Scientist: One glutamate on the target's helical surface meets both the backbone and a side chain of the nanobody's CDR2 loop. What are the two proteins?

The target, a bacterial DUF86 domain-containing protein: MVKHSLLTAKMMMAEEFIGRVREKLPASFATFETDRDLQDLVLFNLIQAIQTCVDIAAHIISDERMGAAGSMNEFFYRLQEKGVITVDLTQRLVKAVGFRNVCVHGYLDLDFNVAYQAAATGITDLEDFLAAVVRRYLS

The starting nanobody: QVQLVESGGGLVQPRGSLRLSCAASGFVRSIHKVSWYRQAPGKEREMVSTIRSITGITNYSDSVKGRFTISRDNAKNTVYLHMNSLKPEDTAVYYCNANGSASGPWGQGTQVTVSS

Predicted complex (target, then binder):
């Protein structure tokens, strides 16, 4: 059984990180491309948002005993199998995990046009995840 | 840039009700939470209630739990504070704030006065 207080705390953390991405992401890539402080601010919050969504998924899997998972992607596939998230949303979240891994392992070599697009479109995927969790577990 | 405008304050008798409005304009997509604060004369500003945009999770201070309800209308970019069972100690200027930032944006405030 999923404990509401711990899940609620993680949900609030995820929403805070997503909100900072929305607040700080500039309207154009040109502004993002030339401002190292904005790059770091946006990407730190995006990486943290993705990680917190993974932590939420892992928490749900553990509390509901949905089986063992060996990778971040497996947490989302298990939620899909149990009907918490759709196939389409799962695929979008798996892509988000892939981007987070690229950032962690190669930040200095990061393609900042790709990073800008990930921030600009990817936060909607994370918002959809939080909405699905709210609908299933906190409504 | 985001602007917030509060309205709906006034004079009300004890046990009465009021609805405050916080209307947001400008770059409203940057708002992920809206909070109501209040400040009585000679007191520090205190948090009253918060509502989050995506999850809808709400929080209330102990002094208003069970009497106040925060809600939102996304179509109007407006957050409401429904105040019931009002007491003289609820007398204050009520402010709304976006994203929990002390530097703003804040609204101008709306006066609520509960008289005996």
């Amino acid at each position: 059984m999923v404990k509401h207080s711990l899940l609620t705390a993680k949900m609030m953390m995820a929403e805070e990180f997503i909100g900072r991405v929305r607040e700080k992401l500039p309207a154009s890539f040109a502004t993002f491309e030339t401002d190292r402080d904005l790059q770091d601010l946006v990407l730190f919050n995006l990486i943290q948002a993705i990680q917190t969504c993974v932590d939420i998924a892992a928490h749900i899997i553990s509390d509901e005993r949905m089986g063992a998972a060996g990778s971040m992607n497996e947490f989302f596939y298990r939620l899909q199998e149990k009907g918490v998230i759709t196939v389409d949303l799962t695929q979008r979240l798996v892509k988000a995990v892939g981007f987070r891994n690229v950032c962690v392992h190669g930040y200095l070599d990061l393609d900042f046009n790709v990073a800008y697009q990930a921030a600009a479109t990817g936060i909607t995927d994370l918002e959809d995840f939080l909405a699905a969790v709210v609908r299933r577990y906190l409504s | 840039q985001v602007q917030l405008v509060e309205s709906g304050g006034g004079l009300v008798q004890p046990r009465g009700s009021l609805r405050l409005s916080c209307a947001a304009s400008g770059f409203v997509r940057s708002i992920h939470k809206v909070s109501w604060y209040r400040q009585a004369p000679g007191k520090e500003r205190e948090m009253v209630s918060t509502i989050r945009s995506i999850t809808g999770i709400t929080n209330y201070s102990d002094s208003v739990k069970g009497r106040f309800t925060i809600s939102r209308d996304n179509a109007k970019n407006t957050v409401y504070l429904h105040m019931n069972s009002l007491k003289p100690e609820d007398t204050a200027v009520y402010y709304c704030n976006a994203n929990g930032s002390a530097s703003g944006p804040w609204g101008q405030g709306t006066q609520v006065t509960v008289s005996s």

Colleague: That glutamate is target E15, numbering each chain sequentially. Binder residues 53 to 55 hydrogen-bond to it through backbone contacts, while H32 and K33 in CDR1 engage target E16. All structures and binding effects here are computed, not measured in a laboratory.

Scientist: Should I expect R52L with I57H, both in the binder's CDR2, to boost binding?

Colleague: No, expect a large decline. L52 touches target E15 and E16, giving up arginine's contact with M12. H57 keeps M12 but loses target T8, and binder T55 leaves target V134. The loop's nonpolar contacts seem to thin out, though either swap could be responsible.

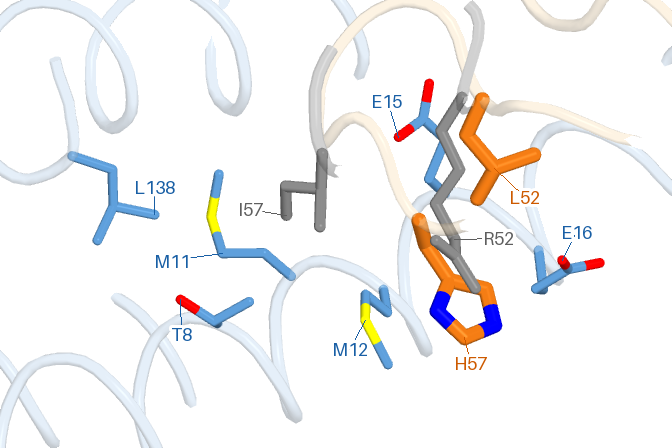
R52L and I57H near target T8, M12, E15 and E16, with old side chains gray, new ones orange and target residues blue. Each close-up shows one of several predicted models, with close polar atoms joined by dashes; the discussion ignores those that don't recur across predictions.

Scientist: What is your verdict on R52Y alone: a help, a hindrance, or neither?

Colleague: A predicted help. Tyrosine keeps the contacts with target M12 and E15, and adds packing and a hydrogen bond with E16. Its ring and hydroxyl plausibly suit a spot where methionine adjoins acids. Binder H32 and K33 also gain contacts, although I54 loses target L130. This mutant becomes the baseline.

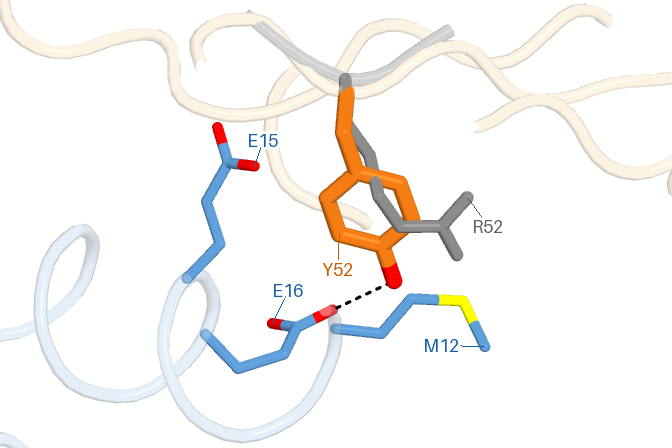
R52Y beside target M12, E15 and E16.

Scientist: Should I prioritize I54V with I57A?

Colleague: No, predicted binding falls sharply. V54 preserves isoleucine's contacts with target E15 and E127, but the much smaller A57 no longer reaches T8, and binder H32 loses its hold on E16. The contacts point toward position 57, without isolating it.

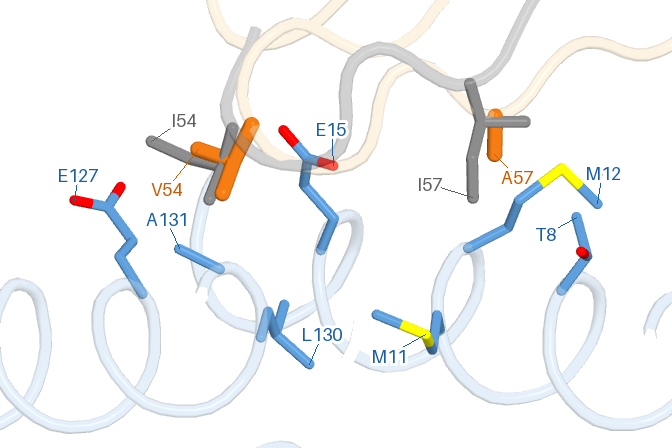
I54V and I57A near target T8, M12, E15 and E127.

Scientist: Does the mutant with T55I and I57T bind more or less avidly than the baseline?

Colleague: Far less avidly, by prediction. Isoleucine lacks threonine's hydroxyl, so position 55 loses its side-chain hydrogen bond to target E15, and it trades L130 for M12. T57 still touches T8 and M12, but offers them less nonpolar surface. Both changes could be costly.

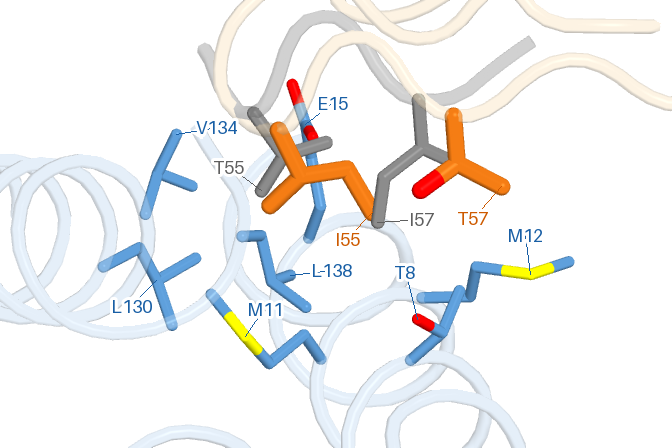
T55I and I57T among target T8, M12, E15, L130 and V134.

Scientist: Should I expect a boost from Y52H with S53N?

Colleague: No, expect a steep decline. Histidine stays against target M12 and E15 but loses tyrosine's packing and hydrogen bond with E16, perhaps because it is shorter. N53 keeps the backbone bond to E15 that serine makes, so I suspect position 52.

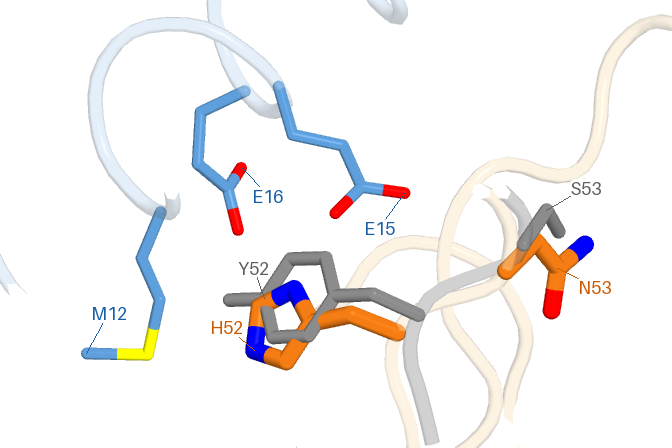
Y52H and S53N beside target M12, E15 and E16.

Scientist: Is Y52S with I54E a help or a hindrance?

Colleague: A major hindrance in the predictions. The mutant has no reliable bound arrangement, so I can't describe new contacts. Serine removes the ring that spans target M12, E15 and E16, while glutamate puts an acid where isoleucine meets the acidic E15 and E127. Lost packing and repulsion are both plausible.

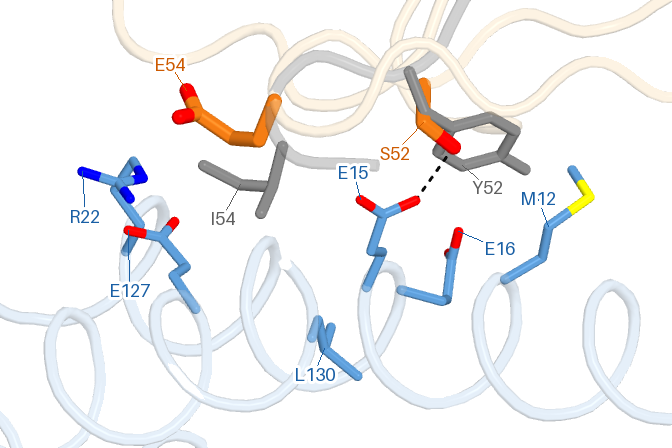
I54E and Y52S near target M12, E15, E16 and E127.

Scientist: Would you prioritize S53R with I54V?

Colleague: Yes, predicted binding rises. The contacts don't explain why: both positions keep their backbone bonds to target E15, and valine touches E15 and E127 just as isoleucine does. Arginine's positive charge may suit these acidic surroundings, but the gain belongs to the pair. Both swaps join Y52 in the baseline.

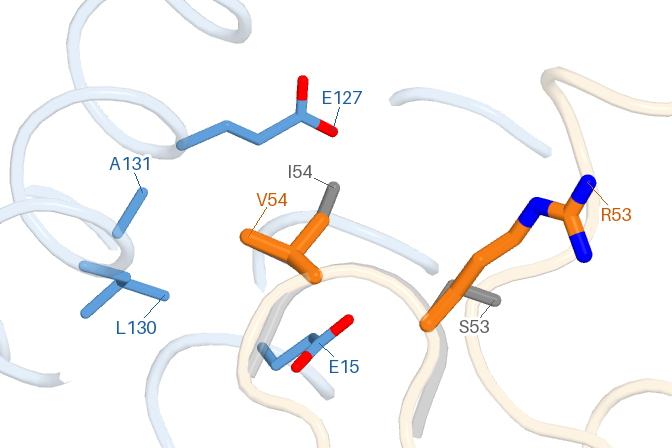
I54V and S53R near target E15 and E127.

Scientist: Is binding more or less avid with R53E and V54T?

Colleague: Less avid, as modelled. The backbone bonds persist, and T54 even adds a hydrogen bond to target E15. However, binder H32 loses contact with E15 and T55 with M11. Reversing the charge at 53 near target E15 and E127 may outweigh the added bond.

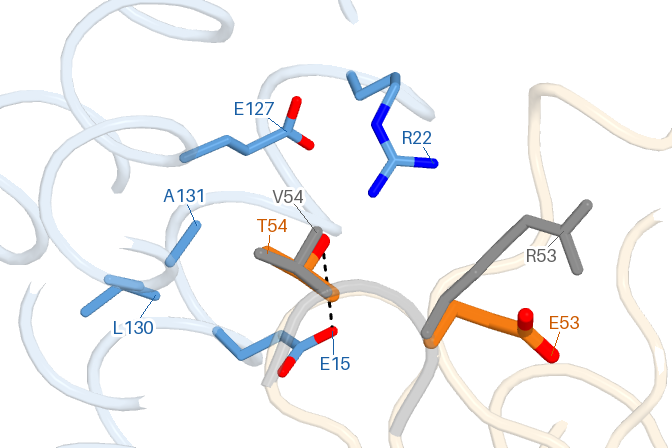
V54T and R53E near target E15, R22 and E127.

Scientist: Should I expect K33N with T55L to improve binding?

Colleague: No, expect a large drop, with no dependable placement on the target. Asparagine cannot make lysine's salt bridge to target E16, and leucine has no hydroxyl for E15. Removing polar anchors from both loops at once probably asks too much.

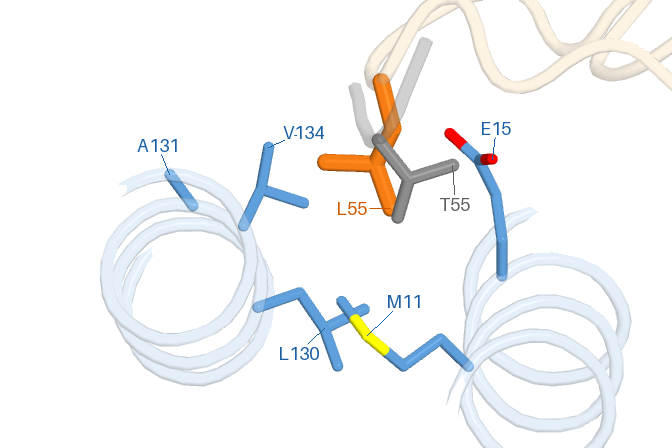
T55L near target M11, E15, L130 and V134.

Scientist: And your verdict on Y52H by itself?

Colleague: A large predicted hindrance. Again histidine retains target M12 and E15 while losing the packing and hydrogen bond with E16. This time no second swap shares the blame, which suggests that tyrosine's reach and hydroxyl matter beyond simply having a ring.

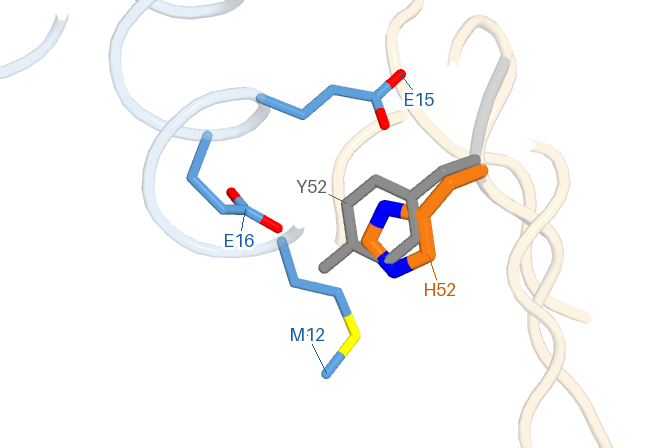
Y52H beside target M12, E15 and E16.

Scientist: Does H32Y with T58A deserve priority?

Colleague: Yes, computed binding goes up. In CDR1, Y32 keeps histidine's hydrogen bond to target E16 and its packing against E16 and G19, though not E15. Glycine has no side chain, so it may leave room for the larger ring. Binder N99 in CDR3 gains a hydrogen bond to target E23. Position 58 has no persistent target contact before or after, but I can't exclude an indirect effect. Both swaps enter the baseline.

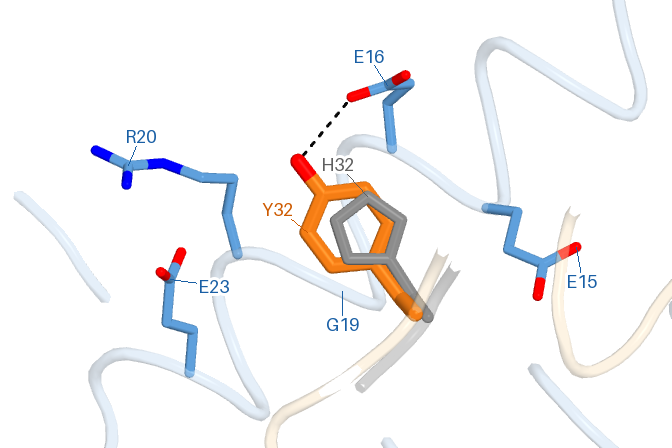
H32Y near target E15, E16, G19 and E23.

Scientist: Would Y32R with N59F bind more or less avidly than that baseline?

Colleague: Less avidly, the predictions say. R32 forms salt bridges with target E16 and E23, and F59 rests against M12, which asparagine only grazes. But R32 also sits against the positively charged target R20, and binder N99 loses its bond to E23. Those costs may exceed the gains.

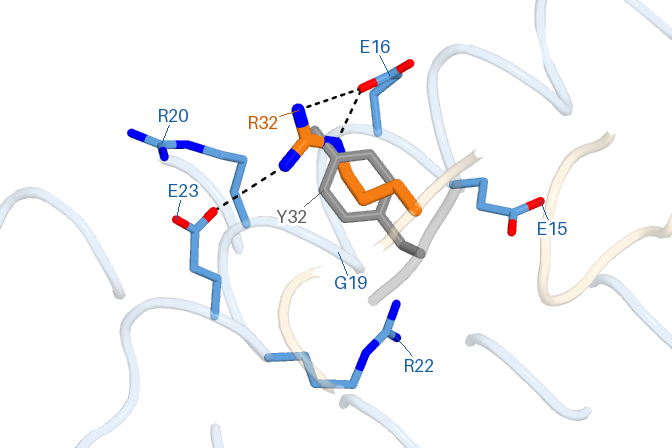
Y32R among target E16, G19, R20 and E23.

Scientist: Should I expect a boost if Y32R comes with T55M instead?

Colleague: No, expect a severe decline. R32 makes the same salt bridges and again crowds target R20, with N99's bond lost. M55 reaches target A131 but gives up M11 and the hydroxyl bond to E15. Binder R53 also loses a salt bridge to target E127 that it makes in the current baseline. Disturbing CDR2 may compound the trouble in CDR1.

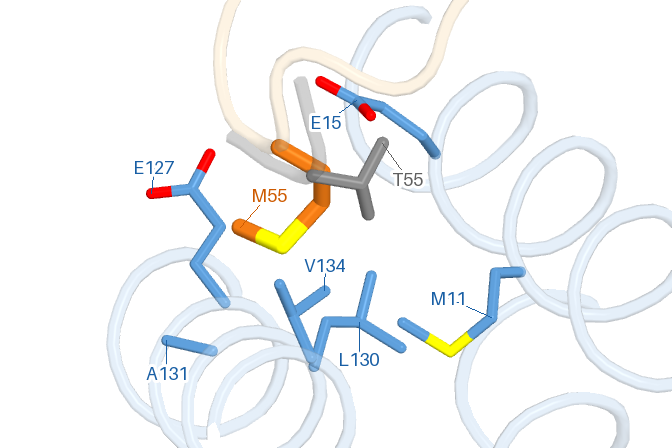
T55M near target M11, E15, L130, A131 and V134.

Scientist: Do Y32M and I57V together help or hinder?

Colleague: They are predicted to hinder greatly, and the nanobody shifts on the target. Position 32 leaves target E16 and G19 for L130 and A131, while position 57 leaves T8 and touches M12, E15 and E16. Methionine cannot reproduce tyrosine's hydrogen bond, which may help hold the original orientation, but the swaps aren't separated.

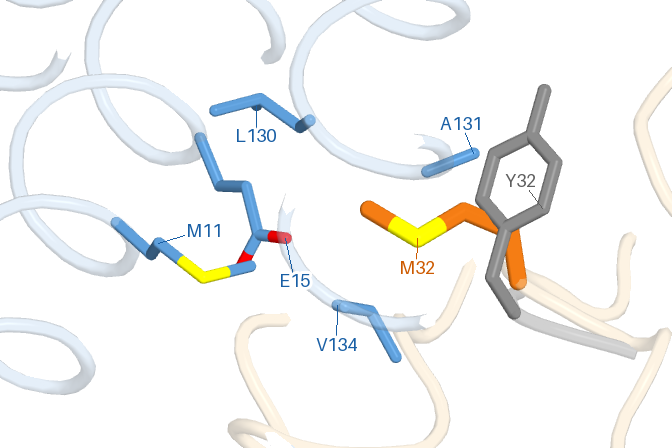
Y32M near target L130 and A131, with the old binder laid onto the new pose.

Scientist: Should R53S with T55V be a priority?

Colleague: No, predicted binding falls. S53 keeps the backbone bond to target E15 and removes a positive charge near R22, but forfeits the E127 salt bridge. Valine, shaped much like threonine, keeps M11, L130 and V134 but lacks the hydroxyl for E15. With that packing intact, the lost polar contacts are the likely cost.

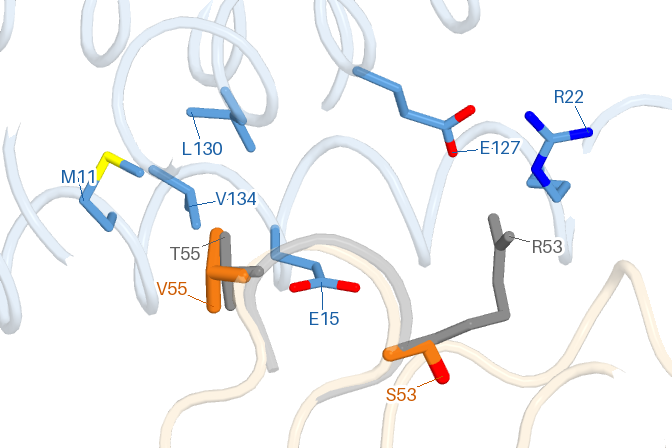
T55V and R53S near target M11, E15, E127, L130 and V134.

Scientist: How avidly does K33T with R53L bind, relative to the baseline?

Colleague: Less avidly, as computed. T33 has no lasting target contact where lysine forms a salt bridge to E16, and L53 keeps its backbone bond but loses the bridge to E127. Binder Y32 and N99 lose their hydrogen bonds too. Removing positive charges seems a poor match for this acidic surface.

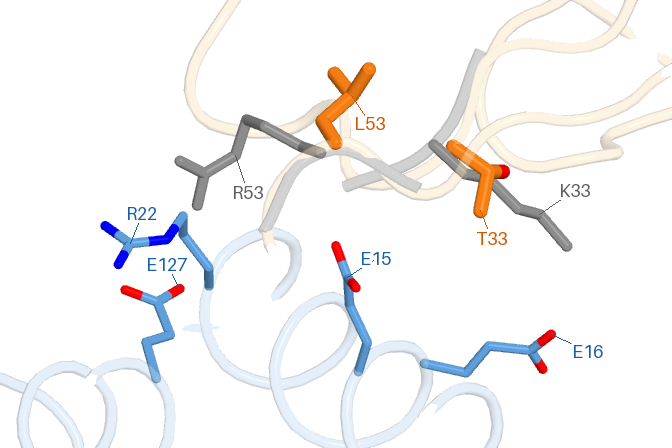
R53L and K33T near target E15, E16 and E127.

Scientist: Should I expect Y52K with N99E to boost binding?

Colleague: No, expect a large decline, and no trustworthy bound structure emerges. Lysine might look suited to the target's glutamates, but it lacks the ring that rests against M12. E99 puts an acid where asparagine hydrogen-bonds to target E23, possibly causing repulsion. Either could unsettle the complex.

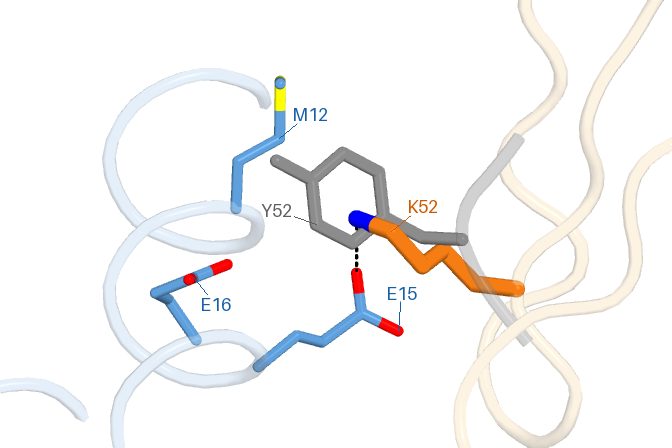
Y52K beside target M12, E15 and E16.

Scientist: Which design comes out best overall?

Colleague: The one carrying H32Y, R52Y, S53R, I54V and T58A. It is predicted to bind far better than the starting nanobody, with a confidently modelled interface.

Its sequence: QVQLVESGGGLVQPRGSLRLSCAASGFVRSIYKVSWYRQAPGKEREMVSTIYRVTGIANYSDSVKGRFTISRDNAKNTVYLHMNSLKPEDTAVYYCNANGSASGPWGQGTQVTVSS

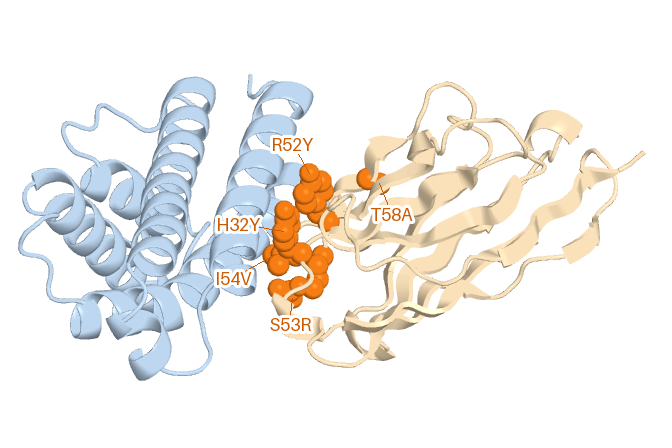
The whole final complex, with the target pale blue, the binder pale orange and side chains that differ from the start as orange spheres.

Scientist: So what does this target want from a binder?

Colleague: The predictions favor hydrogen bonds to its glutamates, surrounded by close nonpolar packing. Target E15 takes backbone bonds from binder positions 53 to 55, plus the hydroxyl of T55, which also nestles against M11, L130 and V134. Target E16 is served by K33 and tyrosines at 32 and 52. Y52 has the clearest support, because single swaps isolate it. The remaining preferences come from paired swaps: arginine at 53 for target E127, a compact valine at 54, isoleucine at 57 for T8 and M12, and asparagine at 99 for E23.

The predictions disfavor acids at binder positions 53, 54 and 99, smaller or more polar residues at 57, and giving up K33 or the hydroxyl at 55. Positive charge needs careful placement: the favored design has it at 33 and 53, but tyrosine beats arginine at 52, and both mutants with arginine at 32, beside target R20, lose predicted binding despite new salt bridges.